# An antibody Fv against an NleG effector

The Fv in this study covers a largely nonpolar patch on an NleG family protein, a type III secretion effector from Escherichia. The patch comprises a loop rich in hydrophobic residues, one face of a helix, and a second loop bearing proline and leucine.

Target sequence: PLNSGYLTPPRPSVMQTELVLEQIEKCSFNVNSSSLRATEEALTCPITLCIPEHGVIMRNAGDSDVCTLYDKESLKHLVNTSSPHPLSREKITESMIVKENSCYFDFTSGSIKNVRGEITRL

Starting Fv: VH: QITLKESGPTLVKPTQTLTLTCTFSGFGPLSDYIDASWIRQPPGKALEWLASIFYDDKKYNNPSLKSRLTVTKDTSKNQVVLTMTNMDPVDTATYYCARPMLAFEPSGWYPVWGQGTLVTVSS VL: DIQMTQSPSSLSTSVGDRVTITCRASQGISDNLAWYQQKPGKAPKLLIYAASILMSGVASRFSGSGSGTDFTFTISSLQPEDVATYFCQQAYDYPLTFGQGTKLEIK

Backbone model:
Amino acid sequence: PLNSGYLTPPRPSVMQTELVLEQIEKCSFNVNSSSLRATEEALTCPITLCIPEHGVIMRNAGDSDVCTLYDKESLKHLVNTSSPHPLSREKITESMIVKENSCYFDFTSGSIKNVRGEITRL
Amino acid sequence: QITLKESGPTLVKPTQTLTLTCTFSGFGPLSDYIDASWIRQPPGKALEWLASIFYDDKKYNNPSLKSRLTVTKDTSKNQVVLTMTNMDPVDTATYYCARPMLAFEPSGWYPVWGQGTLVTVSS
Amino acid sequence: DIQMTQSPSSLSTSVGDRVTITCRASQGISDNLAWYQQKPGKAPKLLIYAASILMSGVASRFSGSGSGTDFTFTISSLQPEDVATYFCQQAYDYPLTFGQGTKLEIK
Repeated sequence: PLNSGYLTPPRPSVMQTELVLEQIEKCSFNVNSSSLRATEEALTCPITLCIPEHGVIMRNAGDSDVCTLYDKESLKHLVNTSSPHPLSREKITESMIVKENSCYFDFTSGSIKNVRGEITRL
Repeated sequence: QITLKESGPTLVKPTQTLTLTCTFSGFGPLSDYIDASWIRQPPGKALEWLASIFYDDKKYNNPSLKSRLTVTKDTSKNQVVLTMTNMDPVDTATYYCARPMLAFEPSGWYPVWGQGTLVTVSS
Repeated sequence: DIQMTQSPSSLSTSVGDRVTITCRASQGISDNLAWYQQKPGKAPKLLIYAASILMSGVASRFSGSGSGTDFTFTISSLQPEDVATYFCQQAYDYPLTFGQGTKLEIK
């Protein structure tokens, strides 16, 4: 066929959901054993209002380096129901889900932040 | 941790208007996202949802009480206010405010509750 | 309005026993169901939401299942601190409605 990549792809919304769910699984971590040091308030999931046992860090918006910690199962449920981002109200995307080892807690702002680019904080 | 506390009169007379205030505390940078519901429980009976108000000012009232209920909020004070008109002895109950989970619609799962306040309606 | 009917209304059983409480909705609600525990003089405590998802910090002996109209709440091995009244609640449509509760006691 003339169209490379066009053989009847899955619906975009279903494919995006699966990619986000895979990223959630890949980026989830055990909060209690993590080296991420933060206040109890910053470790509280805004969905469940609890500190999660298994957490996932998500950007507050697609263009934001400021992040929030979420309960893994609650976030998966939001994604499975196609619910909007809890804070920004935009569509939840794969790029919003980040690994905890690329994040740090900024005590000055009281926020979790994601480091983009090649320069690390060490 | 987020906490909620109900305040207002504990005794009202029939026909009077009840005003209850729910005050949120322990809120972080998300304090502008005040979502709350009012739920009551008559002694020994099931919980009854009364009303919800959300950060975007969407409001929902229980249809069985619709004309009697007004819910408002003041985000600068971290408060949500319930007004219930024409009180009757059958309205005697413990009144709770509760915070629903963020981002669901209907948002009606309640991880955080106030301690409740008993309101007695009696002559 | 969606009516929620719980069964049984009360239950007395022994420490270590398996406890099962059921909840039936008057119409399909998918998985839009929560379970609460309430002790005397206290506000309800959310244990389970979306039919089966445990709140963080809730003991793993608690579980929920079901979809549509029929839902089950289970305590796999009853503990003394589990003495309470348990309520289901639907969050599918307004008005939000609760079951009448199941009073759980240890004999």

All structures and outcomes here come from computation, and none has been measured. Residues are numbered sequentially along each chain, without an antibody numbering scheme.

At the start, heavy-chain CDR-H3 lies across target I47, T48 and L49 in the first loop, H77 and L78 in the helix, and P86 in the second loop. Heavy-chain L30 meets target P46 and L87, while the light chain contacts target T48, C50, I51, S74 and H77.

## 1. Heavy-chain A103G

Heavy-chain A103, in CDR-H3, rests against target L78 and P86, and A103G removes its methyl group. The mutant is a far better predicted binder than the starting design and becomes the current lead.

The glycine only grazes the target, but contacts shift around it. Heavy-chain Y33 replaces L30 against target L87, heavy-chain Y55 hydrogen-bonds to the backbone of target P86, and heavy-chain W109 meets target H77. Light-chain Y49 loses its hydrogen bond to target S74. Glycine's small size or backbone freedom may let the loop settle more comfortably.

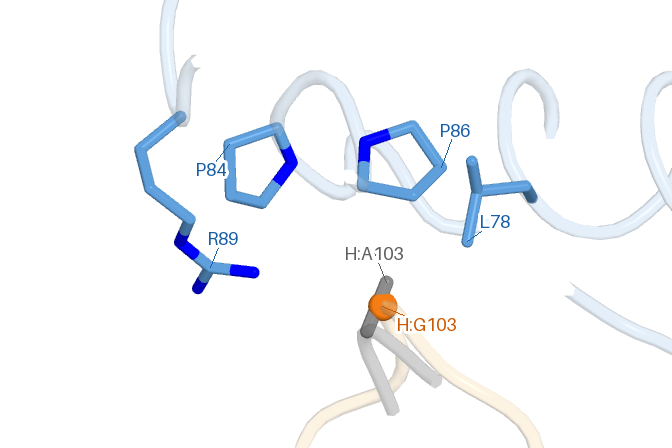
Heavy-chain A103G, with the old side chain in gray, the new residue in orange, and target L78, P84, P86 and R89 in blue. Dashes in these pictures mark polar contacts in a single prediction; only those that persist from model to model count as bonds in the text.

## 2. Heavy-chain G28S and L102F

G28S alters a CDR-H1 residue that brushes target E41, and L102F enlarges a CDR-H3 side chain lying against target P46 and P86. This mutant is predicted to bind more tightly, so both substitutions join A103G in the current lead.

Heavy-chain F102 keeps the contact with target P86 and forms a backbone-to-backbone hydrogen bond with target I47. Heavy-chain S28 stays peripheral, although its neighbor F27 now meets target E41. The contacts just gained by heavy-chain Y33, Y55 and W109 disappear. Phenylalanine may seat the loop better, but neither substitution can be credited alone.

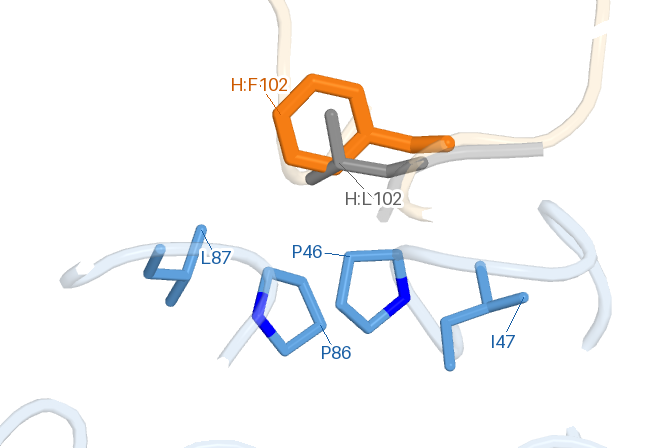
Heavy-chain L102F beside target P46, I47, P86 and L87.

## 3. Heavy-chain F102I and Y110F

F102I replaces the residue that engages target I47 and P86, while Y110F changes a CDR-H3 position without steady target contact. Predicted binding is far weaker than for the current lead.

The isoleucine touches target P46 and P86 but lacks the backbone bond to I47. Branching at its β-carbon may disfavor the required loop shape, though Y110F could contribute.

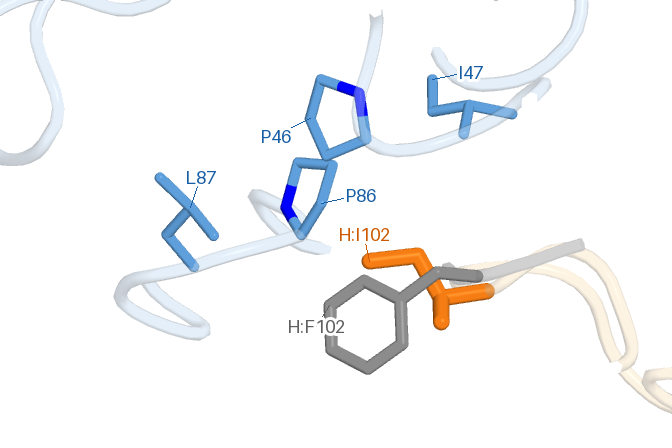
Heavy-chain F102I with target P46, I47, P86 and L87.

## 4. Heavy-chain S107N

S107N exchanges one polar side chain for another at a CDR-H3 position with no lasting hold on the target. By the model, the mutant is about as likely to bind as the current lead, which stays in place. Asparagine finds no steady partner either, which probably explains the indifference.

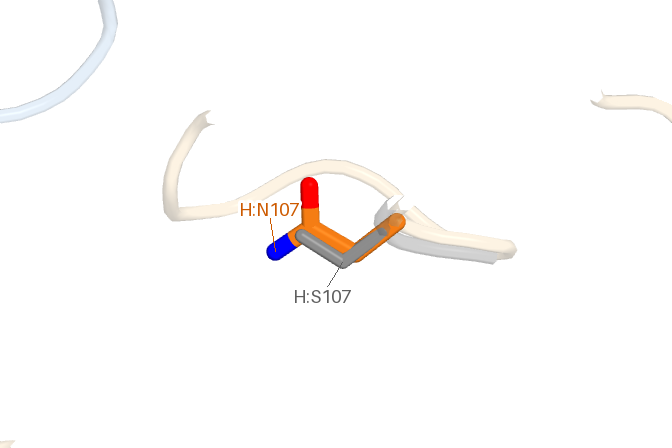
Heavy-chain S107N, with no target residue near enough to draw.

## 5. Heavy-chain F104L and light-chain N32E

Heavy-chain F104, in CDR-H3, nestles among target I47, S74, H77 and L78, whereas light-chain N32, in CDR-L1, has no steady contact. Together, F104L and N32E leave predicted binding about the same and are not carried forward.

Leucine still reaches target I47, H77 and L78, and the glutamate remains unengaged. Light-chain Y49 and S56 gain hydrogen bonds to target S74 and the E53 backbone, respectively. A sizable aliphatic group seems able to stand in for the ring, at least in this pairing.

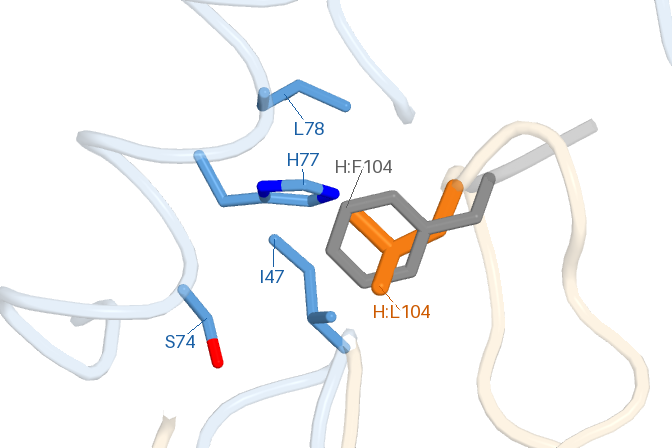
Heavy-chain F104L among target I47, S74, H77 and L78.

## 6. Heavy-chain F102V

F102V puts a small, β-branched residue at the position that holds target I47 and P86. The result is a far poorer predicted binder, and the current lead stands.

Valine only skims the surface, and the backbone bond to target I47 is lost. Heavy-chain R99 also leaves target L49. New contacts from heavy-chain L30, G103 and W109 evidently do not compensate. The parallel with isoleucine suggests that β-branching suits this position badly.

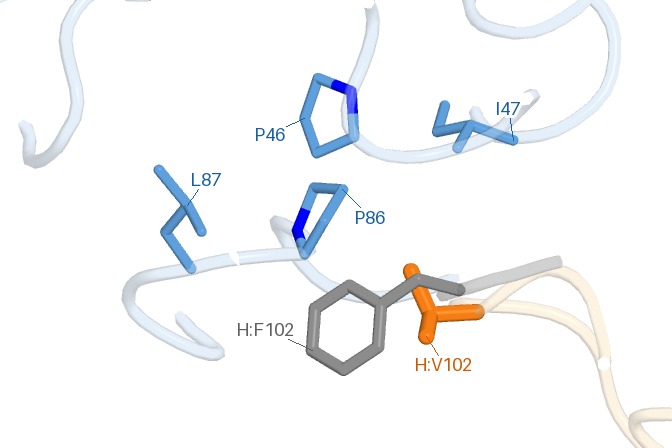
Heavy-chain F102V near target P46, I47, P86 and L87.

## 7. Heavy-chain K58D and S107N

K58D reverses a charge in CDR-H2 and is paired with S107N in CDR-H3. Neither original residue consistently touches the target. The mutant is predicted to bind about as tightly as the current lead and is not retained.

Both new side chains stay out of the interface. Heavy-chain P29 meets target L49, and light-chain Y49 hydrogen-bonds to target S74, without evident benefit.

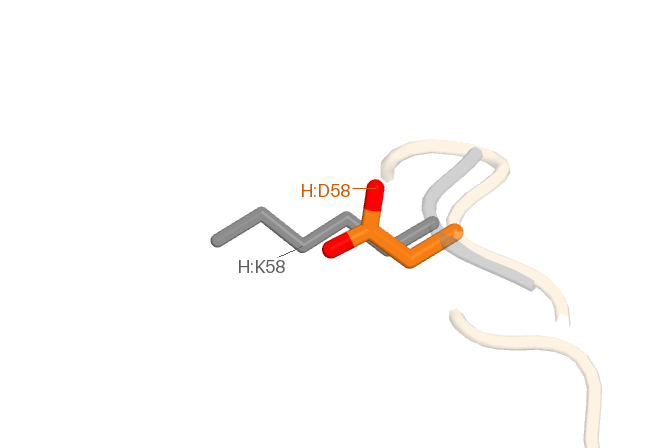
Heavy-chain K58D, with no target residue within drawing range.

## 8. Heavy-chain M101Q

Heavy-chain M101, in CDR-H3, lies against target I47 and T48, and M101Q introduces an amide of similar length. The model finds this mutant far less likely to bind than the current lead.

It cannot be placed reliably on the target, so its contacts are unknown. A plausible cause is the cost of burying a polar amide where methionine makes nonpolar contact.

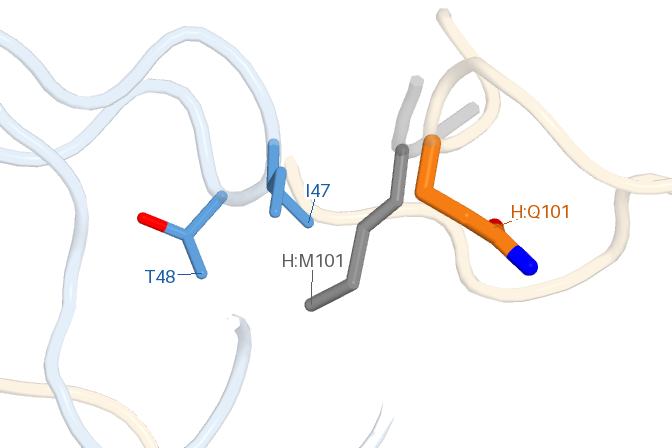
Heavy-chain M101Q, laid onto the earlier design's pose, with target I47 and T48.

## 9. Heavy-chain W109Y

W109Y shrinks a CDR-H3 aromatic that only brushes target H77. Predicted binding hardly moves, and the current lead is kept.

Tyrosine makes no steady contact, while light-chain Y49 regains its hydrogen bond to target S74. The tryptophan's glancing contact appears dispensable.

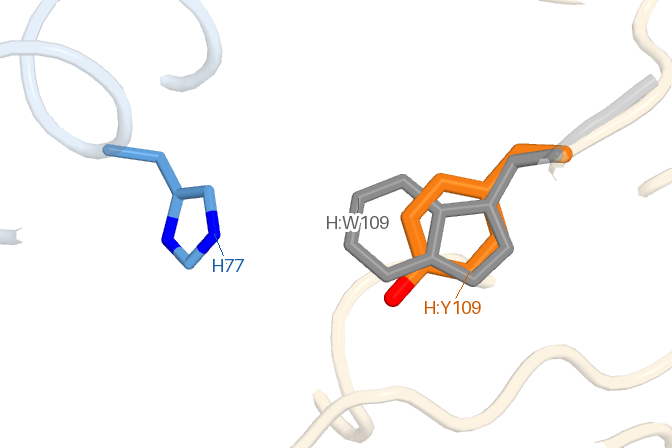
Heavy-chain W109Y beside target H77.

## 10. Heavy-chain P100Y and F104Q

In CDR-H3, P100Y replaces a proline lightly touching target L49, and F104Q replaces the ring between target I47 and the helix. The pair is predicted to bind far more weakly and is dropped.

No dependable arrangement of the complex emerges. Losing proline may reshape the loop, and glutamine may suit the hydrophobic site poorly, but these effects cannot be separated.

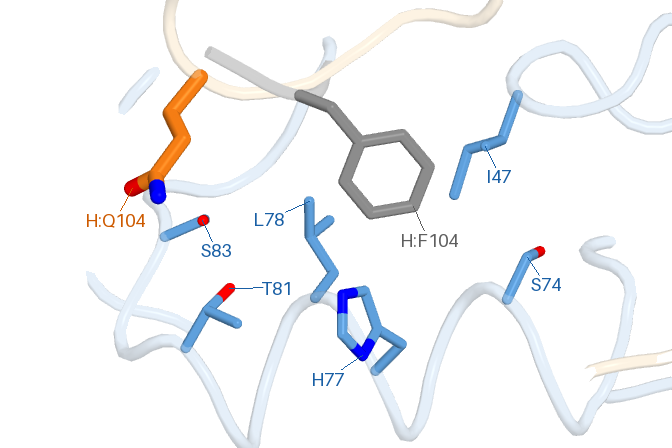
Heavy-chain F104Q, laid onto the earlier design's pose, with target I47, S74, H77, L78, T81 and S83.

## 11. Heavy-chain F104R

F104R brings a positive charge to the site formed by target I47, S74, H77 and L78. Compared with the current lead, this is a much poorer predicted binder.

Arginine hydrogen-bonds to target H77, as does light-chain D31. However, the ring's packing is gone, along with the backbone bond between heavy-chain F102 and target I47. The new polar contacts apparently cannot repay those losses.

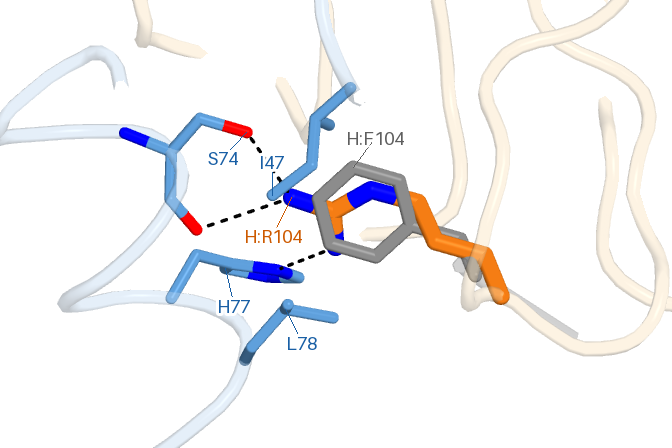
Heavy-chain F104R with target I47, S74, H77 and L78.

## 12. Heavy-chain F102P

F102P places proline where phenylalanine covers target P86 and bonds through its backbone to target I47. By the model, binding becomes far less likely, so the current lead remains.

The mutant's placement is too uncertain to read contacts from. Proline lacks an amide hydrogen and restricts the backbone, and either feature could prevent the pairing with target I47.

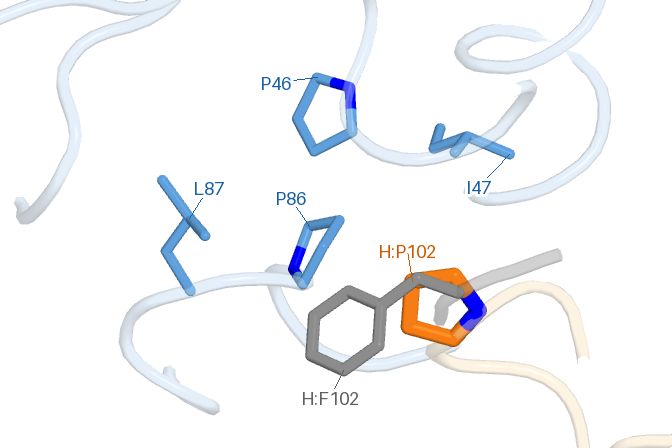
Heavy-chain F102P beside target P46, I47, P86 and L87.

## 13. Heavy-chain F104T

F104T sets a short, partly polar side chain in place of the ring that spans target I47, S74, H77 and L78. This mutant is predicted to bind more weakly than the current lead.

Threonine makes only faint contact with target I47 and L78. It is probably too short to fill the space that phenylalanine or leucine occupies.

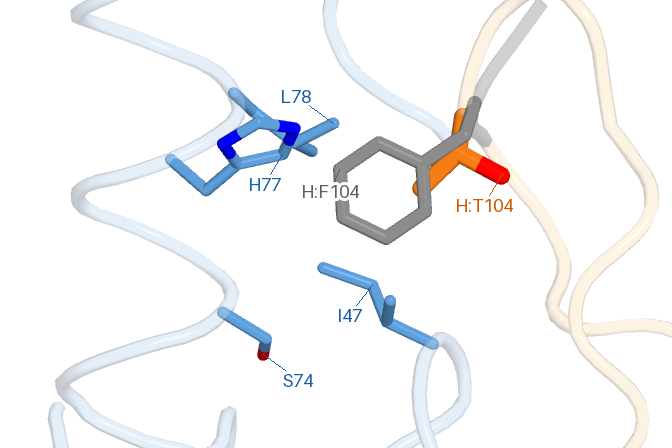
Heavy-chain F104T among target I47, S74, H77 and L78.

## 14. Heavy-chain F27K and P100L

F27K changes the CDR-H1 residue resting on target E41, and P100L replaces the CDR-H3 proline that grazes target L49. The mutant is a poorer predicted binder and is set aside.

Lysine still lies against target E41, and leucine stays marginal to L49. Heavy-chain Q1, S28 and P29 gain contacts with target E40, T44 and T68, respectively, while light-chain S56 loses its hydrogen bond to the target I51 backbone. These mixed changes do not clearly explain the decline.

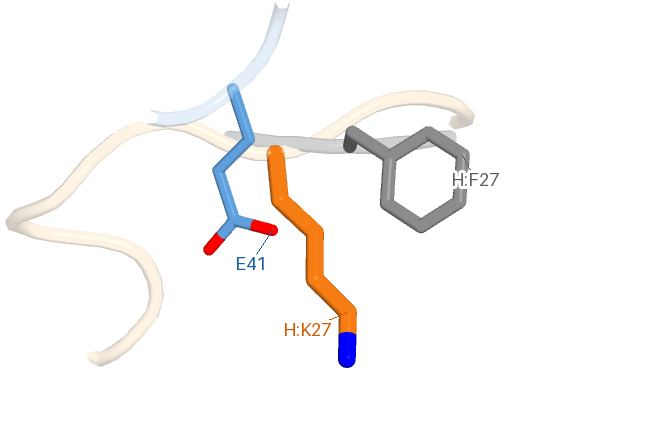
Heavy-chain F27K beside target E41.

## The final design and what the target favors

The best design overall is mutant 2, carrying heavy-chain G28S, L102F and A103G. It is a far better predicted binder than the starting Fv, and its interface is modelled with confidence.

Final Fv: VH: QITLKESGPTLVKPTQTLTLTCTFSGFSPLSDYIDASWIRQPPGKALEWLASIFYDDKKYNNPSLKSRLTVTKDTSKNQVVLTMTNMDPVDTATYYCARPMFGFEPSGWYPVWGQGTLVTVSS VL: DIQMTQSPSSLSTSVGDRVTITCRASQGISDNLAWYQQKPGKAPKLLIYAASILMSGVASRFSGSGSGTDFTFTISSLQPEDVATYFCQQAYDYPLTFGQGTKLEIK

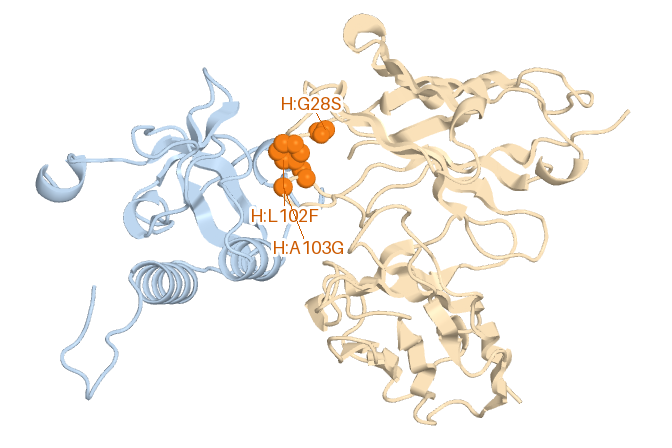
The final complex, with the target in pale blue, the Fv in pale orange, and the side chains that differ from the start as orange spheres.

The predictions favor an interface carried by a hydrophobic CDR-H3. In the heavy chain, they favor methionine at 101 against target I47 and T48, phenylalanine at 102 over target P86 with its backbone paired to I47, and glycine at 103. Position 104 suits a large nonpolar side chain between target I47 and the helix, either phenylalanine or apparently leucine.

Around this core, heavy-chain R99, P111 and V112 cover target L49, and CDR-H1 meets target E41, T44 and P46. Light-chain Y49, A50 and I53 line the helix, and light-chain S56 bonds to the target I51 backbone. Heavy-chain positions 58, 107 and 109 tolerate the substitutions tried.

In the heavy chain, the predictions disfavor glutamine at 101, β-branched residues or proline at 102, and short, polar or charged residues at 104. Replacing heavy-chain P100 also merits caution, although it is changed here only alongside other substitutions.